# Exploring a minibinder against a Halomonas DUF2513 protein

The starting design is a 70-residue minibinder that lays three strands and their neighbouring loops against a mostly helical patch of its target, a DUF2513 domain-containing protein from Halomonas. Every structure and outcome here is a computer prediction, and nothing has been measured.

Target: MLKPELVREILQKIGDGEYVGTPLGDLHKQILNNDISGADENEYQKFVYHMDELYDAGLFKTRNLGAQNRWGQSKSVSNTRSYTNVPLLLTPLGAEVLKELNKPKGLERLIQGIRSAGSVTGQEALKYGVKELFRSAIGS

Starting binder: HYEVEAKVVKEPGYYVIPVKVELNGLTFNIEAYIKEGGKNPLLIAEPSKDEEDLKRAKVIAKAAALRALQ

Predicted starting complex, target first:
Amino acid sequence: MLKPELVREILQKIGDGEYVGTPLGDLHKQILNNDISGADENEYQKFVYHMDELYDAGLFKTRNLGAQNRWGQSKSVSNTRSYTNVPLLLTPLGAEVLKELNKPKGLERLIQGIRSAGSVTGQEALKYGVKELFRSAIGS
Amino acid sequence: HYEVEAKVVKEPGYYVIPVKVELNGLTFNIEAYIKEGGKNPLLIAEPSKDEEDLKRAKVIAKAAALRALQ
């Protein structure tokens, strides 16, 4: 399930890297509060799920990775959490979404949008969340 | 060697642009969501085993959506 608070936190931490970017290893420490090998398995998989969904939606990108490496997390070893420590960067779309999230009631709007999606895929939940962030108030 | 069809739907504050892309004998239905005044579409599509064709279809859909708003 897509967690709105985690979506905002990931985008913010990536955005904090500005032009240099946020190395994936630093993001692990900041989000999981641990080195990657020490993180709780459920928390680790929750992080991976959110990264996959945000990446597939085009909200962030990597610098200097080929398409088959995606955002740098390896799947090649069954009990090892390996990764390529490259900088992560917001796309222009990701920056737009984060800007809306940082406005008054931005997180509340993301929550309402994601909740309105119900029991759907992460991409559909994100669609409804972003639609609510982009929506103009009528009569304000 | 592709065909594309787009329709613009205006919502308060953003546009919804359903795009149908026919590529390599496959059909991709991609929705573009663009904030009013913006140019950065959120592209939503169902997962596909044809990952490379889906990526190409998304590029086509992005261009078609932005062109449809001109």

From the binder's strands, Y14, Y33 and I44 cover the target's surface between K127 and R135, while E31 forms a salt bridge with K127. Binder K35 lies against target E100 and F134, and binder L42 against target A57, L93 and V130. In the loops, binder P12 meets target S136, and binder N40 meets target P92 and L93. Each mutant is compared with the parent sequence, meaning the best design so far.

1. Y to H at position 33 replaces a strand tyrosine resting on the target's K127 and K131. Does this favour binding or disfavour it? The prediction strongly disfavours it, with no reliable placement of the binder. Histidine may be too polar for the hydrocarbon stems of those lysines.

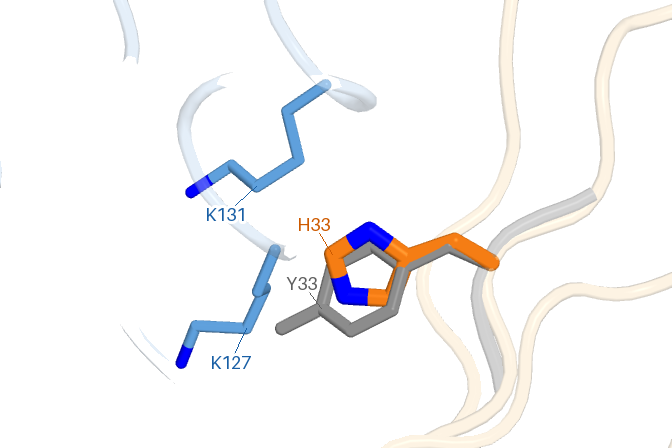
Y to H at position 33, overlaid on the parent's pose, with the old side chain gray, the new one orange and target K127 and K131 blue. Dashes in these pictures mark polar contacts in a single prediction; the text counts only contacts that most of the models share.

2. G to S at position 38 adds a side chain where a loop only grazes target E96. If built, would this mutant outbind the parent sequence? Most likely, yes, and S38 is carried forward. Its hydroxyl can hydrogen-bond to E96, and binder K35 gains a salt bridge with target E100. Both probably help secure this edge of the interface.

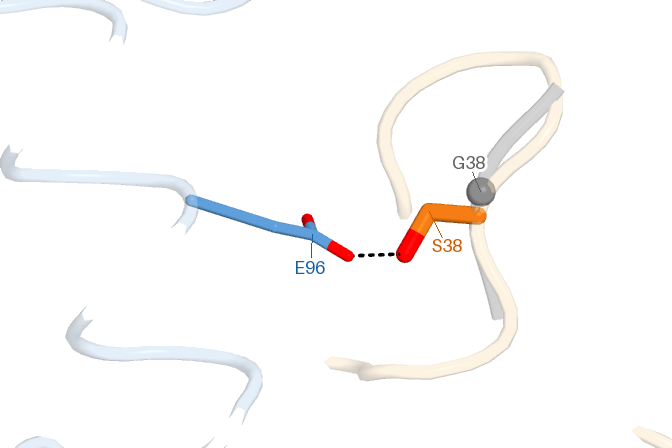
G to S at position 38, beside target E96.

3. I to M at position 44 changes a strand residue that leans on target K127. Does binding stay intact? No, it is predicted to suffer badly. Methionine reaches target K127 and Y128, but the binder shifts: its E31 and Y33 lose their hold on K127, and its L42 leaves target A57. A flexible, unbranched chain may brace this spot poorly.

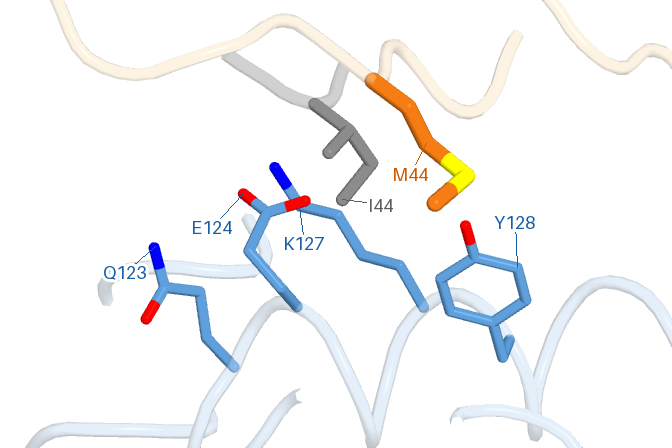
I to M at position 44, with target Q123, E124, K127 and Y128.

4. Y to Q at position 14 removes a ring nestled against the target's K131, F134 and R135. Does that help or hurt? It hurts predicted binding greatly, and no convincing complex emerges. Glutamine presumably cannot replace the broad aromatic surface.

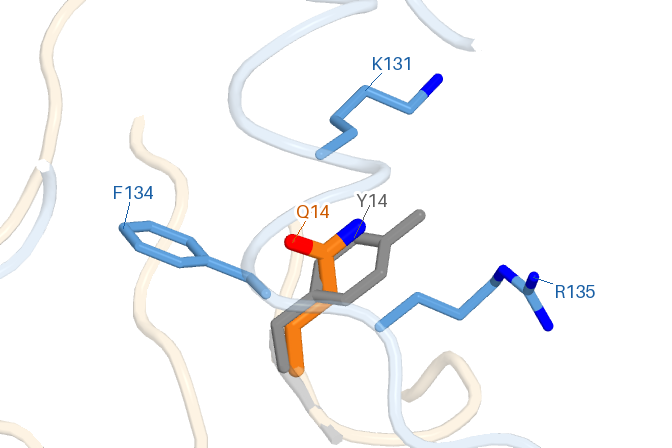
Y to Q at position 14, overlaid on the parent's pose, with target K131, F134 and R135.

5. Y to N at position 33 puts a short amide where the ring meets target K127 and K131. Would this mutant beat the parent sequence? Probably not; it is expected to fall far short. Its position on the target is uncertain, perhaps because asparagine offers the lysine stems little nonpolar surface.

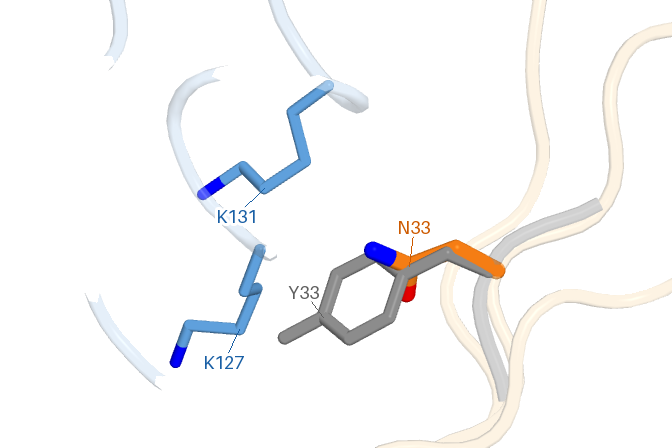
Y to N at position 33, overlaid on the parent's pose, with target K127 and K131.

6. P to S at position 12 alters a loop residue whose backbone hydrogen-bonds to that of target S136. Is binding preserved? No, modelled binding drops sharply. Serine keeps the same bond, so the contacts do not explain the loss. Proline's stiffness may help shape the loop.

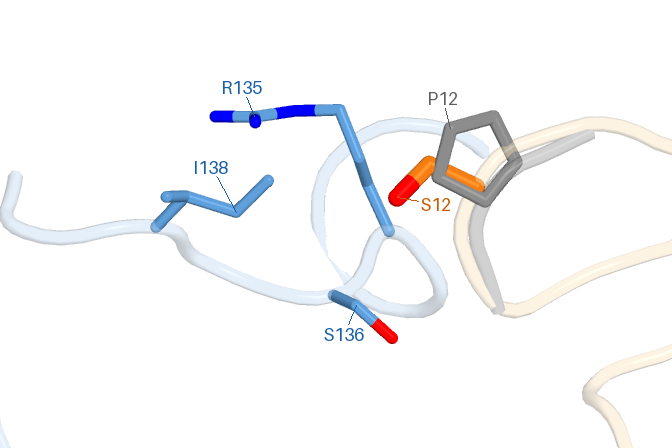
P to S at position 12, with target R135, S136 and I138.

7. K to A at position 35 trims a strand lysine that pairs with target E100 and touches F134. Is the substitution favourable or unfavourable? Very unfavourable, by prediction. The binder finds no dependable seat, plausibly because alanine has neither the charge nor the reach.

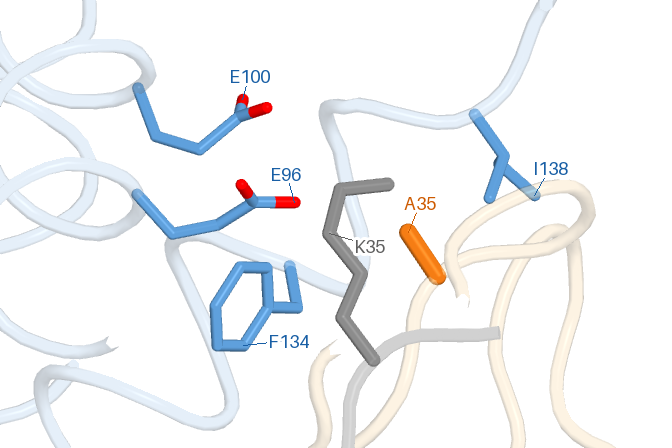
K to A at position 35, with target E96, E100, F134 and I138.

8. K to P at position 35 swaps that same partner of target E100 and F134 for proline. Would it bind better than the parent sequence? Probably not; it is computed to be far weaker, with no clear docking arrangement. Proline cannot form the salt bridge and may also distort the strand.

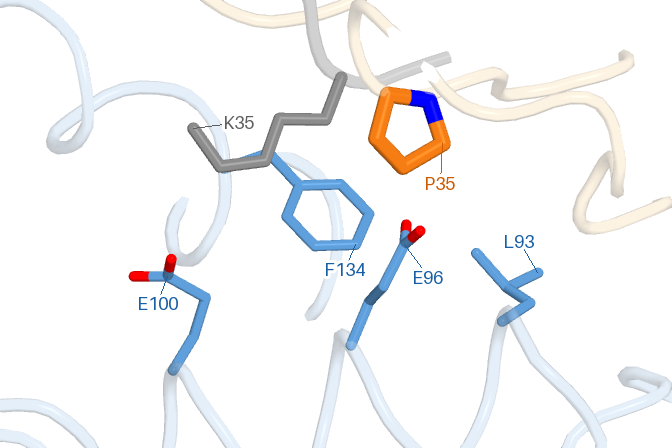
K to P at position 35, with target L93, E96, E100 and F134.

9. Y to E at position 33 exchanges the ring lying on target K127 and K131 for an acid. Does binding hold up? No, it is predicted to be severely impaired, and the complex is unresolved. Although the charges are complementary, this site seems to need nonpolar packing more.

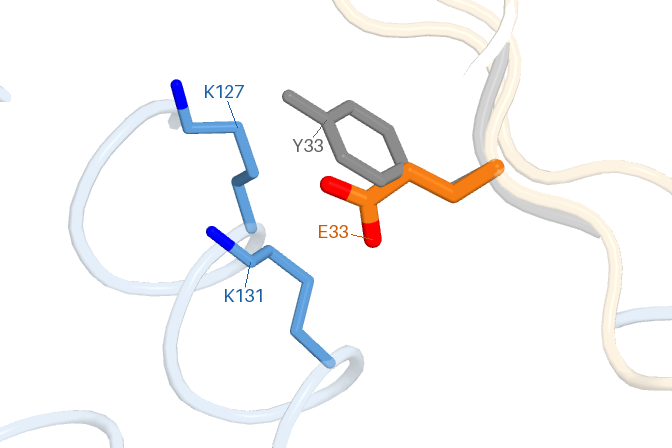
Y to E at position 33, overlaid on the parent's pose, with target K127 and K131.

10. E to F at position 52 changes a helix residue with no consistent target contact. Does binding gain or lose? It loses heavily in the prediction, which yields no trustworthy placement. Interface contacts offer no explanation, though trading a charge for a bulky ring might unsettle the binder itself.

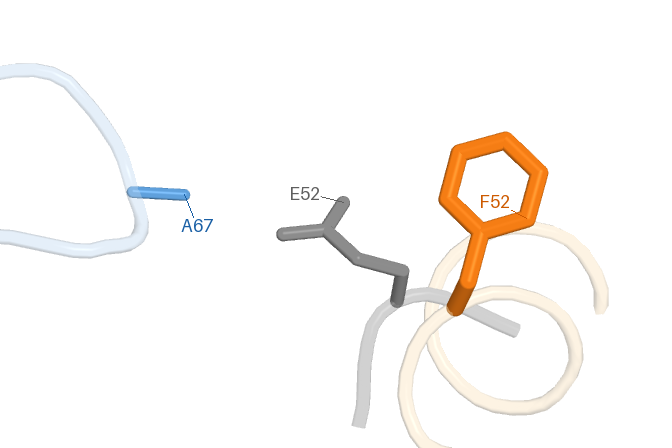
E to F at position 52, with target A67.

11. Y to A at position 33 cuts the side chain on target K127 and K131 down to a methyl. Would this mutant outdo the parent sequence? Probably not; weaker binding is expected. Alanine touches target K131 and F134, and binder E31 gains a salt bridge with K131, but binder L42 loses target A57. The setback is milder than with the polar replacements, suggesting that smallness costs less here than polarity.

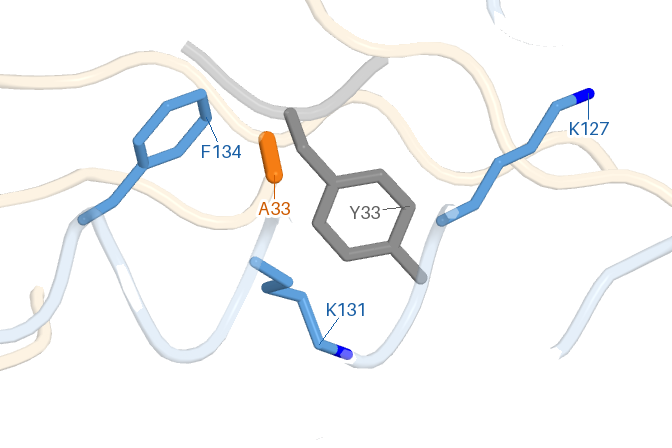
Y to A at position 33, with target K127, K131 and F134.

12. N to G at position 40 removes a loop side chain that sits against target P92, L93 and E96 and hydrogen-bonds to E96. Is binding left intact? No, predicted binding is far poorer, without a well-defined complex. Glycine probably loosens the loop as well as giving up those contacts.

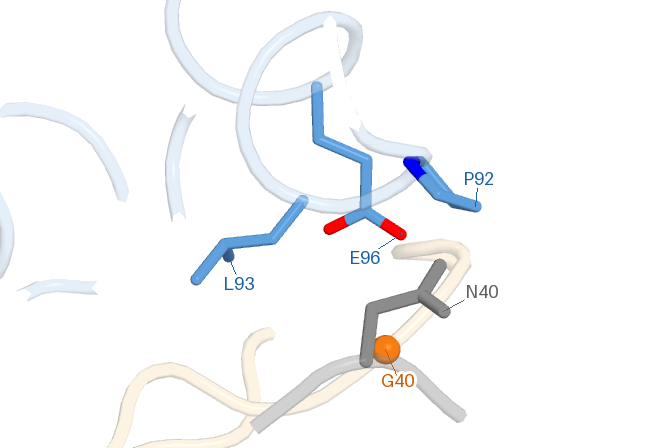
N to G at position 40, overlaid on the parent's pose, with target P92, L93 and E96.

13. I to Y at position 44 puts a ring in place of the isoleucine touching target K127. Does this favour binding or disfavour it? The prediction favours it, and Y44 joins S38 in the parent sequence. Tyrosine spans target Q123, E124 and K127, and binder L42 now reaches K127 too. A rigid, flat ring seems to cover this stretch of helix better.

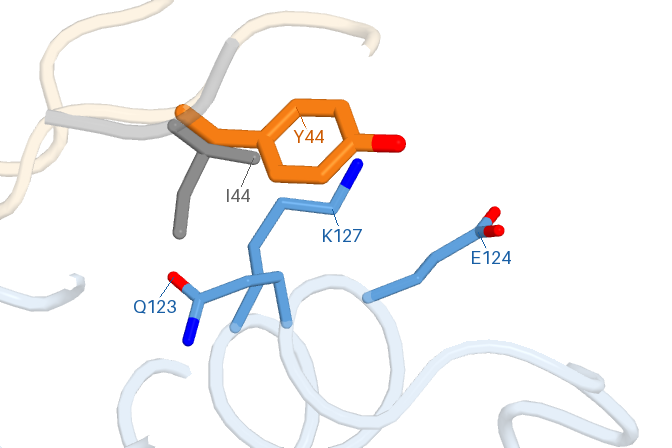
I to Y at position 44, with target Q123, E124 and K127.

14. Y to K at position 14 places a positive charge where the ring meets target K131, F134 and R135. Once made, would it surpass the parent sequence? Probably not; it is predicted to trail by a long way. The binder docks differently, with K14 hydrogen-bonded to the backbone of target N34. Lost packing and charge repulsion could both contribute.

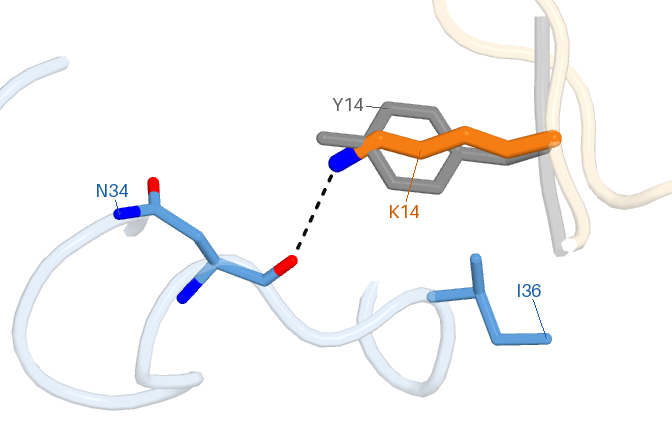
Y to K at position 14, with the old binder overlaid on the new pose, near target N34 and I36.

15. N to D at position 40 turns the amide that contacts target P92, L93 and E96 into an acid. Is binding unharmed? No, computed binding falls steeply, and no credible fit appears. Aspartate keeps the shape but lacks the amide's hydrogen-bond donor, and it probably repels E96.

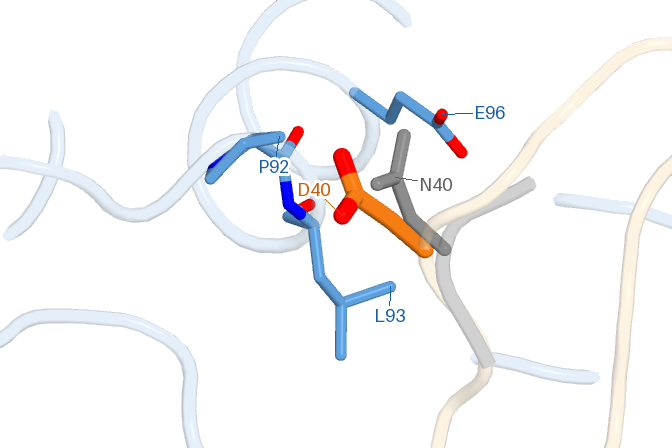
N to D at position 40, overlaid on the parent's pose, with target P92, L93 and E96.

16. P to A at position 12 replaces the proline whose backbone pairs with target S136. Does this strengthen binding or weaken it? It is predicted to weaken it drastically, leaving the binder's placement in doubt. As with serine, the loop may miss proline's constraint.

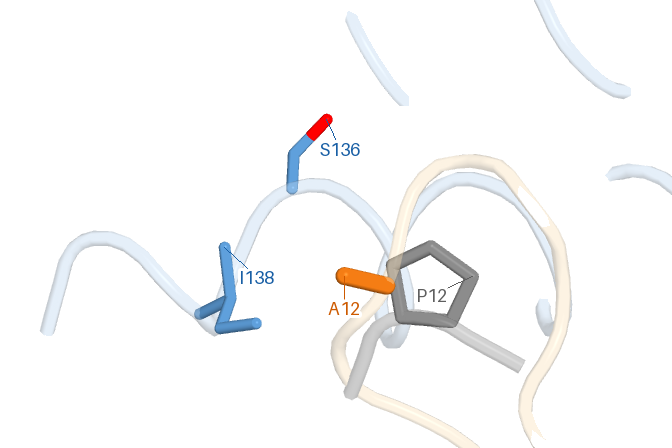
P to A at position 12, with target S136 and I138.

17. Y to I at position 33 trades the ring on target K127 and K131 for a branched hydrocarbon. Would this mutant beat the parent sequence? Most likely, yes; predicted binding improves, and I33 is kept. Isoleucine rests on K131, while binder E31 settles against K127 and adds a salt bridge with K131. A compact, strand-friendly hydrophobe may preserve packing while giving E31 room.

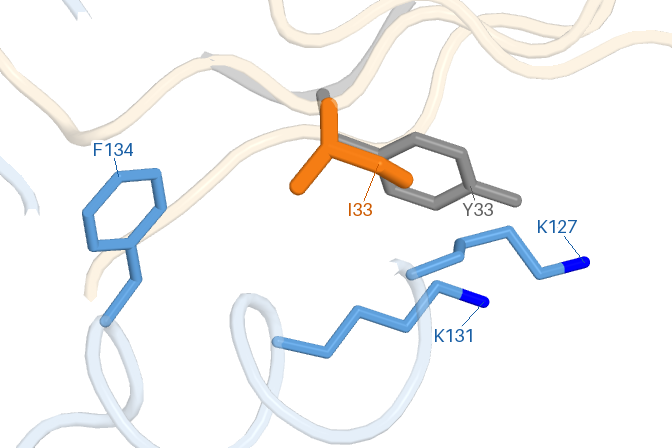
Y to I at position 33, with target K127, K131 and F134.

18. G to Y at position 13 enlarges a loop residue whose backbone hydrogen-bonds to target S136. Does binding remain intact? No, it is modelled as much worse. Tyrosine lies against S136 and binder I33 picks up target K127, but binder P12 loses its backbone bond to S136. The loop may need glycine's small size or backbone freedom.

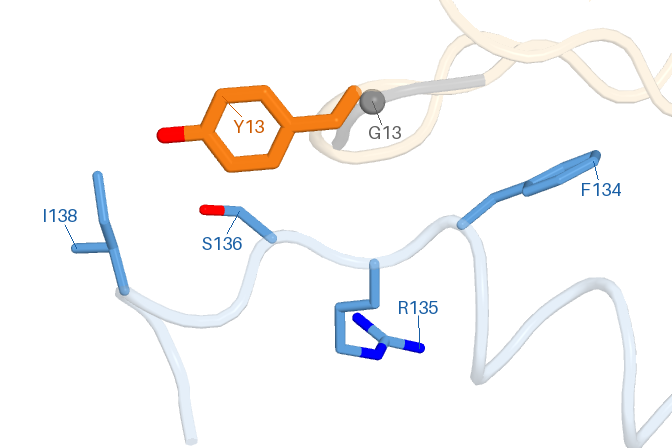
G to Y at position 13, with target F134, R135, S136 and I138.

19. K to Y at position 35 substitutes a ring for the lysine that pairs with target E100 and leans on F134. Is that good or bad for binding? Very bad, according to the prediction, which settles on no firm arrangement. As with alanine and proline, the missing positive charge is a likely cause.

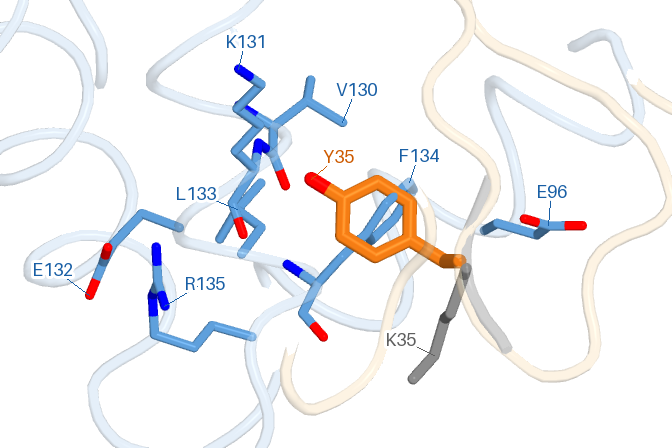
K to Y at position 35, overlaid on the parent's pose, with target E96 and V130 through R135.

The best design overall is mutant 17, which combines G to S at position 38, I to Y at position 44 and Y to I at position 33. It is predicted to bind far better than the starting design, and its interface is modelled with confidence.

Final binder: HYEVEAKVVKEPGYYVIPVKVELNGLTFNIEAIIKEGSKNPLLYAEPSKDEEDLKRAKVIAKAAALRALQ

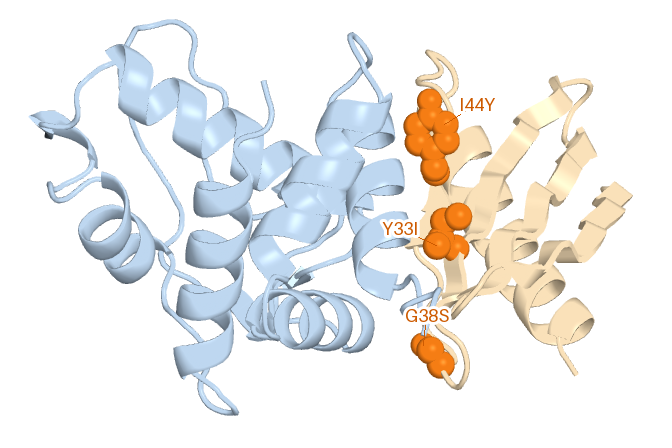
The final complex, with the target pale blue, the binder pale orange and the side chains that differ from the start as orange spheres.

So what does this target want from a binder? Around its K127, K131 and F134, the predictions favour nonpolar packing from the binder's strands: tyrosines at positions 14 and 44 and a branched hydrophobe at 33. Binder L42 adds packing and binder E31 pairs with both target lysines, although neither is varied here. Facing the target's acidic E96 and E100, the preferred binder residues are serine at 38 and asparagine at 40 as hydrogen-bond donors, with a positive lysine at 35. Proline at 12 and glycine at 13 appear to hold the binder's backbone against target S136.

The predictions argue against polar or tiny side chains at 33, flexible polar ones at 14, methionine at 44, glycine or an acid at 40, and any loss of the charge at 35. They also favour leaving the binder's P12 and G13 alone, and keeping E52 rather than phenylalanine, even though it has no lasting contact with the target.